The target is a type 4 secretion system protein from Alcaligenaceae that contains a PilS N-terminal domain.

Target sequence, possibly one domain of the protein: MTSYLMYLALFAALIGIYYGLQSQGDRQNKQQIFLSDFGSLTLAAKNNRSTDGYTSITLANLQSSKQLPTNMAGYSGGTLTHVYGGTVSLATTQATFTWTFAGVPVEDCPVVRNKIVMNNPNATITACATSGATSLAVTQN

Starting minibinder, 68 residues: ESEMEEMMEKMIESLAEALKKYNELLDRQESNDDDDEDEEIQEERQSLQQQIQELLQMQAFMLFIAAA

Modelled complex:
């Protein structure tokens, strides 16, 4: 009887540890999905560069030509949404394109931003908010 | 009885070891910059997660039997 209660208590503690590790793993999975989608969005813009640069590229054109990652809500039309639930928008000039990710959580923003900086050293990237959520804008040539 | 207690202790040890390995994989993946290694770590994470879930189910079943 006493041994049974001890094993039950140990089992409950291990379940608690497992839930903590699952929460950490889920956060890392979302970070990976965000970064993978960012890479695909970057390629979509770059692959459509013309003699007028990026000027004629619109989110609607990329959606209708099916150049966006299919795991994103709105990949083929409507509102494009990233893994954290915020909207994704595209702004272009002749020389640059900017992907803006609204609502990147304060805890995830430094991690994904740092990896974007490492992989895209010529990009101009907004700073992460210290509270609330970040509108993360990444401008590339 | 004694065999049941020994089995429960071994299952707890196996579960604790699996959780420790899972935590180590999470730490490796967080500090890793290699996309190919990230994919291998992710596969190992998923396999280990399945093992942990199976161990949890077995442990719960053993506890219910012991209570009967």
């Amino acid at each position: 009887m006493t041994s049974y209660l001890m094993y039950l208590a140990l089992f409950a503690a291990l379940i608690g540890i497992y839930y903590g590790l699952q929460s950490q793993g889920d956060r890392q999975n979302k970070q990976q999905i965000f970064l993978s989608d960012f890479g695909s969005l970057t390629l979509a813009a770059k692959n459509n560069r013309s003699t007028d640069g990026y000027t004629s590229i619109t989110l609607a054109n990329l959606q209708s030509s099916k150049q966006l990652p299919t795991n994103m809500a709105g990949y083929s039309g409507g509102t494009l949404t990233h893994v954290y639930g915020g909207t994704v928008s595209l702004a272009t000039t002749q020389a640059t394109f900017t992907w803006t990710f609204a609502g990147v959580p304060v805890e995830d923003c430094p991690v994904v931003r740092n990896k974007i900086v490492m992989n895209n050293p010529n990009a101009t990237i907004t700073a992460c908010a210290t509270s609330g959520a970040t509108s993360l804008a990444v401008t590339q040539n | 009885e004694s065999e049941m207690e020994e089995m429960m202790e071994k299952m707890i040890e196996s579960l604790a070891e699996a959780l420790k390995k899972y935590n180590e994989l999470l730490d490796r993946q967080e500090s890793n910059d290699d996309d190919d290694e990230d994919e291998e770590i992710q596969e190992e994470r998923q396999s280990l997660q399945q093992q942990i879930q199976e161990l949890l189910q077995m442990q719960a079943f053993m506890l219910f039997i012991a209570a009967a």

The site is mainly a helical stretch, running from greasy target residues Y4, Y7, F11, L14, Y18 and L21 to polar Q28, N29 and Q32. Two binder helices lie along it. Below, residues belong to the binder unless marked as the target's, and each variant is made from the reference, the best design so far. All structures and changes in binding are computed, not measured.

### Variant 1

E5D, E9G, Q29W and I52E together make predicted binding far weaker. No reliable pose emerges. In the reference, E5 and E9 contact target Y7, and I52 rests against target Y18. Glycine may loosen the first helix and glutamate may suit a greasy contact poorly, but neither is tested alone.

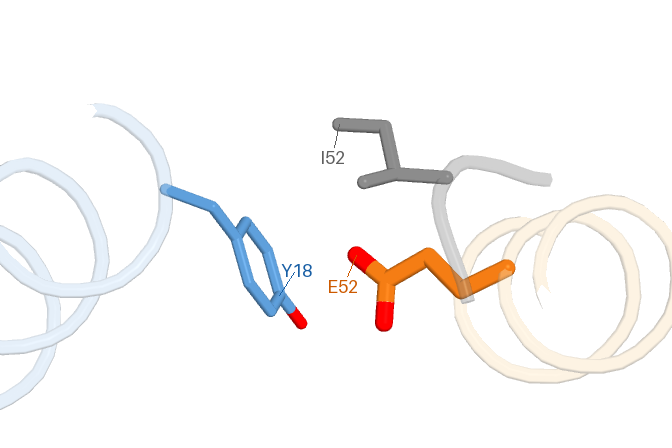
I52E near target Y18, overlaid on the reference pose, with the old side chain gray, the new one orange and target residues blue. Throughout, dashed lines are the polar contacts of just the one model drawn; the text goes by what most predictions agree on, which may be fewer bonds.

### Variant 2

With E30K, R45Q and L63P, the design ranks far lower and cannot be placed confidently. R45 normally hydrogen-bonds to target N29 and the backbone of target G25, while L63 sits against target Y4, L8 and F11. Glutamine shortens the reach of position 45, and proline probably distorts the second helix.

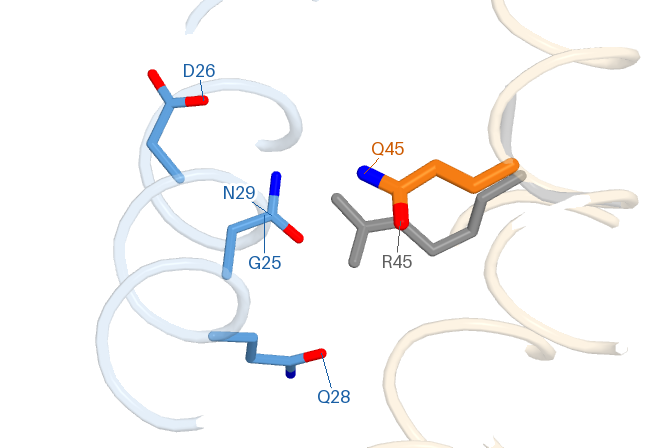
R45Q overlaid on the reference pose, near target G25 and N29.

### Variant 3

A66M is predicted to improve binding. Near the end of the second helix, alanine reaches only target Y4, whereas methionine also reaches target Y7. The longer, flexible side chain plausibly covers more aromatic surface. Although Q49 loses its hydrogen bond to target Q22, this becomes the reference.

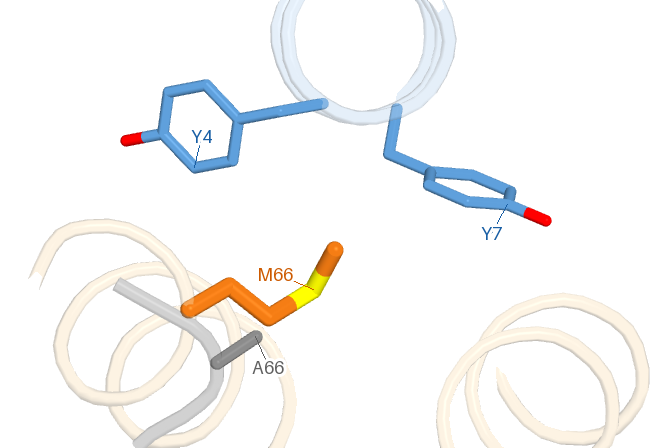
A66M beside target Y4 and Y7.

### Variant 4

Q53I brings a predicted loss. Glutamine both lies against target Y18 and hydrogen-bonds to it, while isoleucine only grazes it. A branched hydrocarbon cannot partner the tyrosine hydroxyl, which may explain the cost when the neighbouring residues are unchanged.

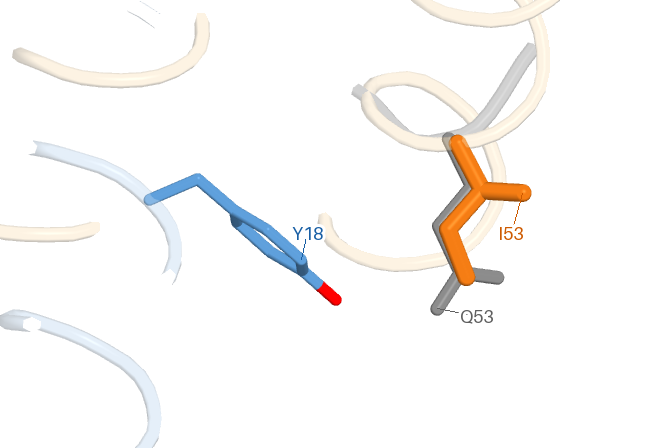
Q53I beside target Y18.

### Variant 5

D38M ranks higher and is carried forward. At the start of the second helix, aspartate hardly reaches target Q32, but methionine settles against it. Q29 also gains a hydrogen bond to target N29. Even a polar residue like glutamine has methylene groups that a nonpolar partner can cover.

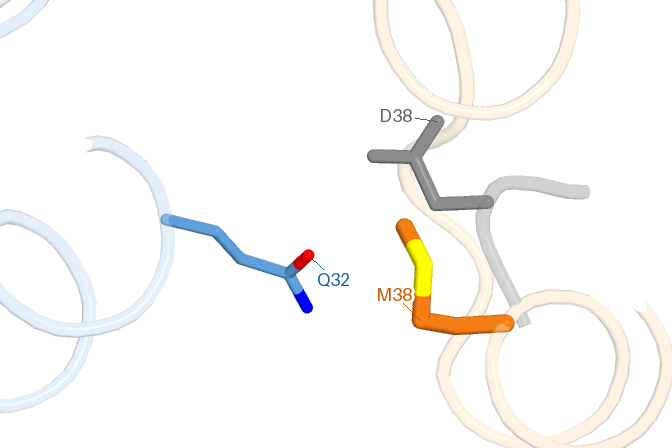
D38M beside target Q32.

### Variant 6

Combining E6R, R45F and Q49E gives a large predicted loss, with no trustworthy pose. E6 and Q49 have little contact in the reference, so suspicion falls on R45F: phenylalanine cannot reproduce arginine's hydrogen bond to target N29.

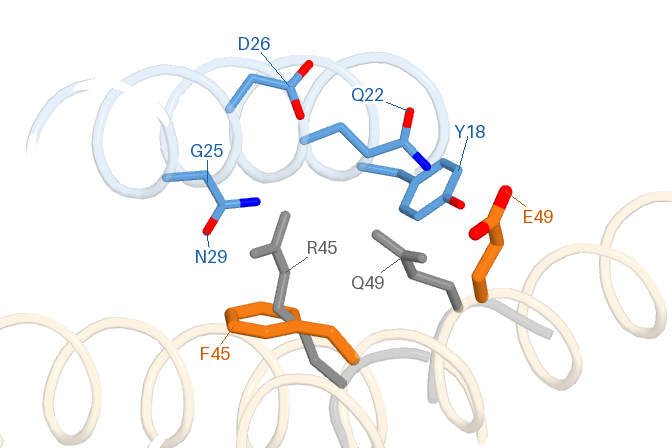
R45F and Q49E overlaid on the reference pose, near target Y18, Q22, G25 and N29.

### Variant 7

L19F, L26M and R45P are predicted to impair binding severely, and the pose is uncertain. The two leucines normally cover a strip from target L14 to G25. Reshaping them may spoil that fit, while proline removes arginine's polar contact and probably strains the helix.

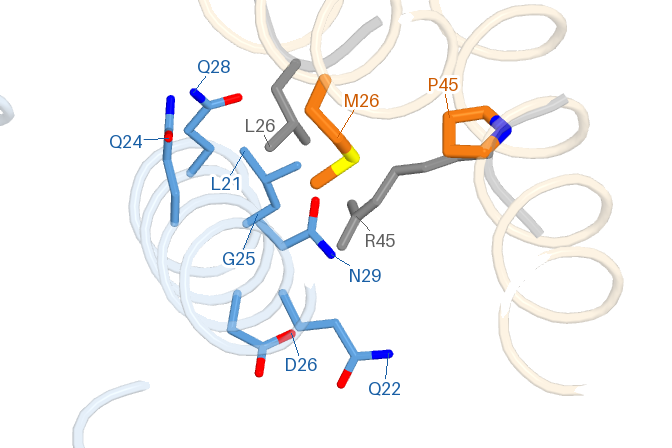
L26M and R45P overlaid on the reference pose, near target L21, G25, Q28 and N29.

### Variant 8

Q42L, Q53K and L56Q leave predicted binding about the same, so the reference stays. Positions 42 and 53 lose their hydrogen bonds to target N29 and Y18, and position 56 trades target Y18 for I15. Meanwhile, I12 and L15 gain contact with target F11, which may compensate. Neither hydrogen bond appears indispensable.

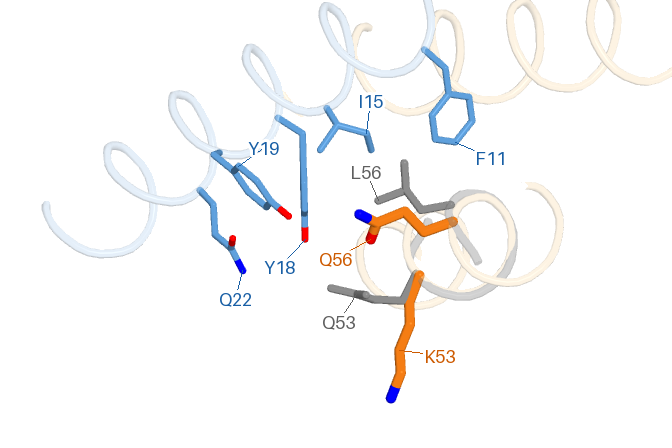
L56Q and Q53K with target F11, I15, Y18 and Q22.

### Variant 9

Predicted binding is stronger with M4L, Y22L and Q59G, and all three enter the reference. L22 keeps tyrosine's contact with target L21 and adds target Y18. Glycine at 59 largely withdraws from target F11, while M11 and L15 move against that ring. Position 4 makes no lasting contact. Smaller side chains may let the first helix sit closer, though no single swap can be credited.

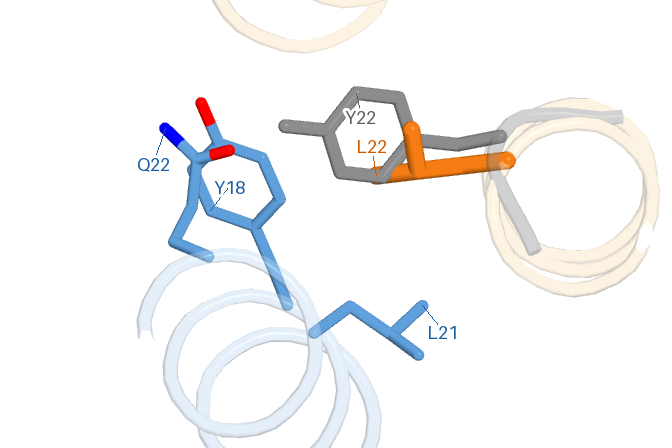
Y22L with target Y18, L21 and Q22.

### Variant 10

I12A, N23K and Q53E rank level with the reference and are not kept. Position 12 trades target Y7 for F11, lysine still touches target L21, and glutamate preserves the hydrogen bond to target Y18. The interface seems to rearrange without net benefit.

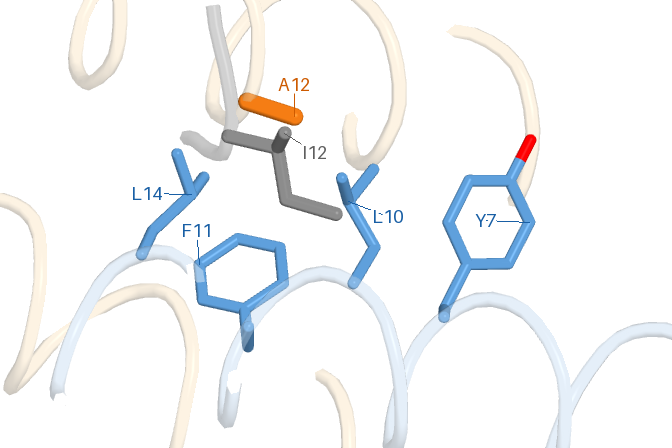
I12A among target Y7, L10, F11 and L14.

### Variant 11

E9M, E40K, L56I and I65L produce no clear predicted change. Methionine stays against target Y7 but gives up glutamate's hydrogen bond, and I56 adds target I15. Positions 40 and 65 remain outside the interface. The reference stands.

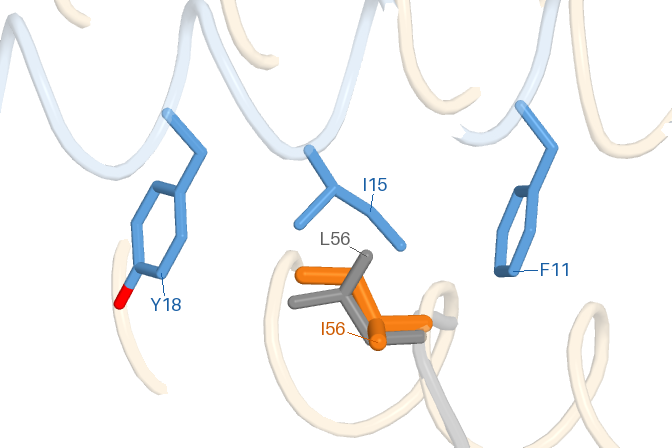
L56I with target F11, I15 and Y18.

### Variant 12

Q53E alone ranks about the same and is not adopted here. Glutamate still hydrogen-bonds to target Y18 and also leans against it, consistent with either an amide or a carboxylate partnering the hydroxyl. R45 switches its hydrogen bond from target N29 to the backbone of target Q22.

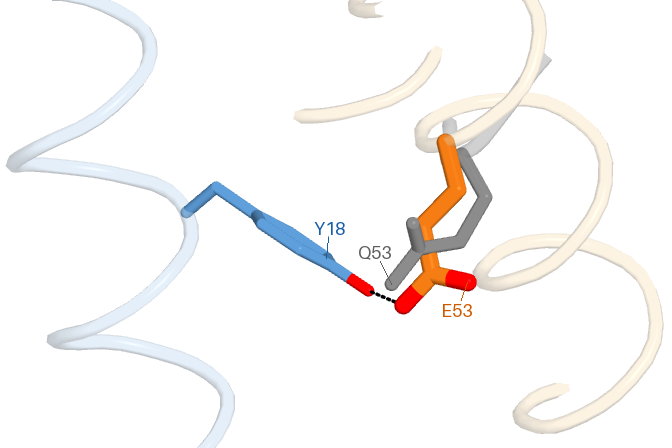
Q53E beside target Y18.

### Variant 13

M8F, E9M, A30 in place of E30 (E30A) and Q53E yield a predicted gain and form the new reference. F8 and M9 both keep contact with target Y7, extending to target F11 and L10 respectively. The hydrogen bond from position 30 to target K115 survives because it uses the binder's backbone, and E53 holds target Y18. Since Q53E alone is neutral, broader hydrophobic coverage by the first helix is a likely, though unisolated, explanation.

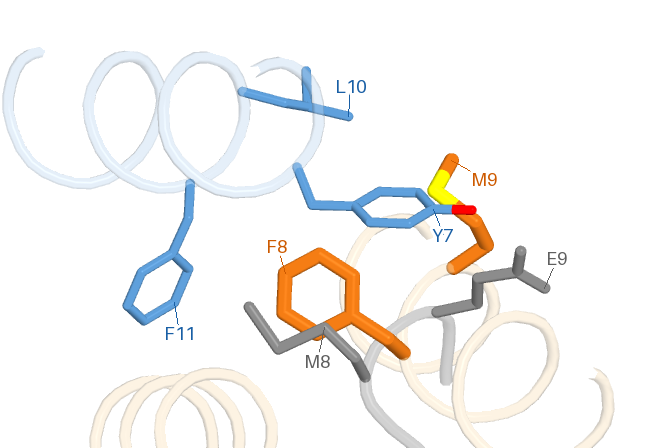
E9M and M8F with target Y7, L10 and F11.

### Variant 14

With E5D, L15F, L26S and A67S, predicted binding is much weaker. Serine at 26 keeps the backbone hydrogen bond to target Q28 but loses leucine's fit against target L21, Q24 and G25. R45 also lets go of target G25 and N29. D5 and S67 keep their partners, and F15 adds target I15 and Y18. Those additions apparently cannot offset the loosened polar end, or the ring itself may disturb the fit.

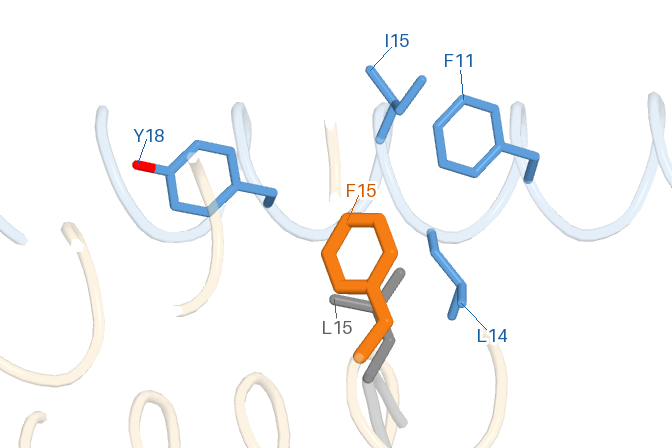
L15F among target F11, L14, I15 and Y18.

### Variant 15

Q49E is predicted to be neutral and is left out. Glutamine only brushes target Y18 and Q22, and glutamate only the former, so there seems to be little here to lose.

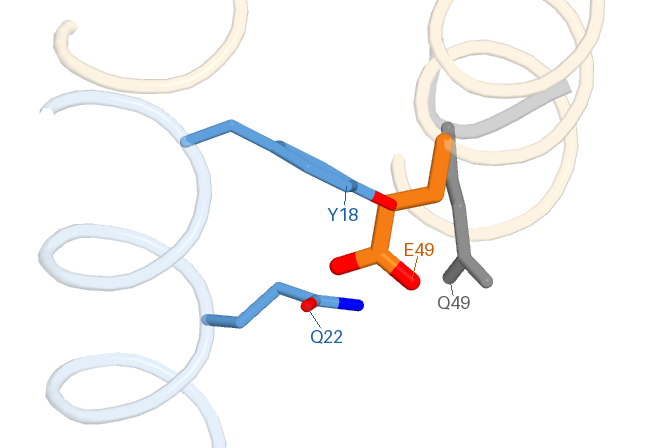
Q49E near target Y18 and Q22.

### Variant 16

The combination of E5F, L15I, A30S and R45D ranks lower. F5 stays on target Y7, but I15 loses target F11 and S30 loses the hydrogen bond to target K115. The short aspartate at 45 makes no stable contact, and Q29 and Q42 lose their hydrogen bonds to the target too. The unravelling of this polar network is a plausible cause.

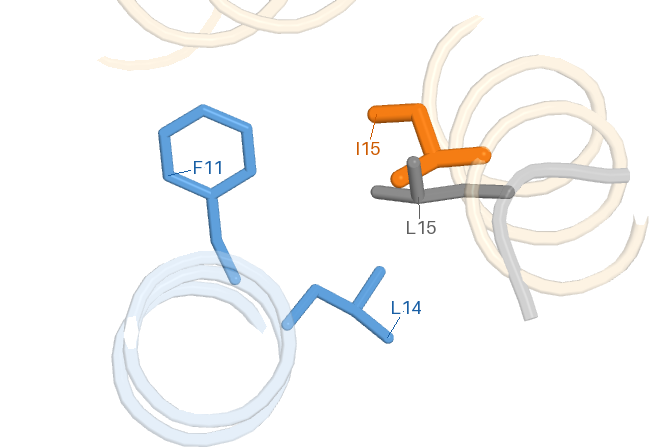
L15I with target F11 and L14.

### Variant 17

M62I leaves the ranking essentially unchanged and is not retained. Neither side chain engages the target consistently, and L63 loses contact with target L8 at no evident cost.

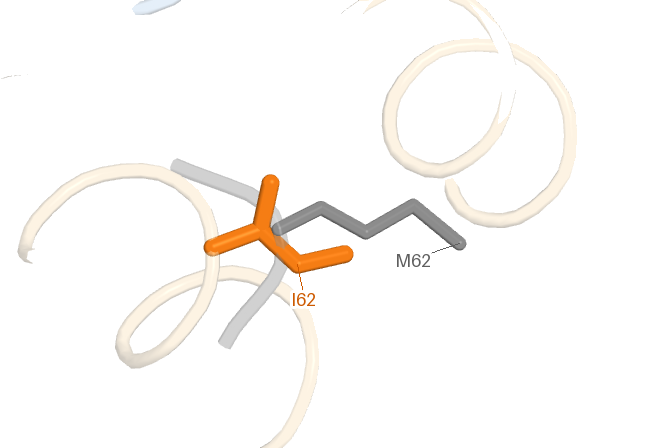
M62I, with no target residue close enough to draw.

### Variant 18

L56I by itself makes little difference to predicted binding, so leucine stays. Isoleucine keeps target Y18 and exchanges target F11 for I15, apparently an even hydrophobic trade.

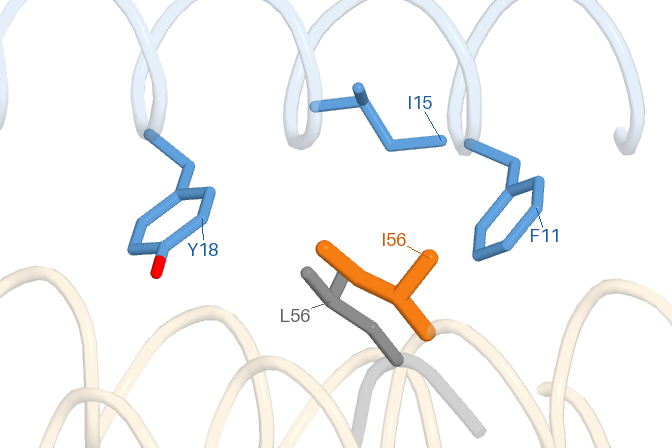
L56I beside target F11, I15 and Y18.

### What the predictions favor

The best design is variant 13, which ranks far above the start and carries M4L, M8F, E9M, Y22L, E30A, D38M, Q53E, Q59G and A66M.

Final sequence: ESELEEMFMKMIESLAEALKKLNELLDRQASNDDDDEMEEIQEERQSLQQQIEELLQMGAFMLFIMAA

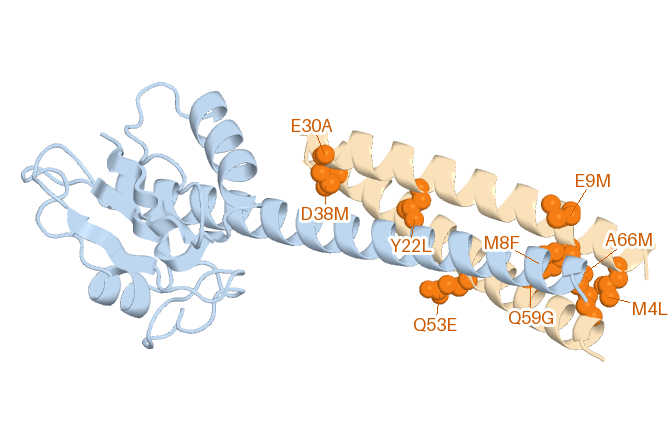
The final complex, with the target pale blue, the binder pale orange and side chains that differ from the start as orange spheres.

The predictions favor a long hydrophobic face. On the first helix, F8, M9, M11, I12, L15, L19, L22 and L26 follow the target from Y7 to G25. On the second, I52 and L56 cover target Y18, L63, M66 and A67 gather around target Y4, and M38 reaches target Q32. Fit seems to matter more than bulk, since one gain includes smaller residues at 22 and 59.

They also favor long polar side chains where the target offers hydrogen bonds: Q29 and R45 near target Q28 and N29, and glutamine or glutamate at 53 beside target Y18. Positions 49, 56 and 62 tolerate conservative swaps.

Avoid isoleucine at 53, and be wary of replacing R45, since every variant that does so ranks lower, though always alongside other swaps. With the same caveat, the predictions argue against proline within the helices, a charge at 52 and a small polar residue at 26.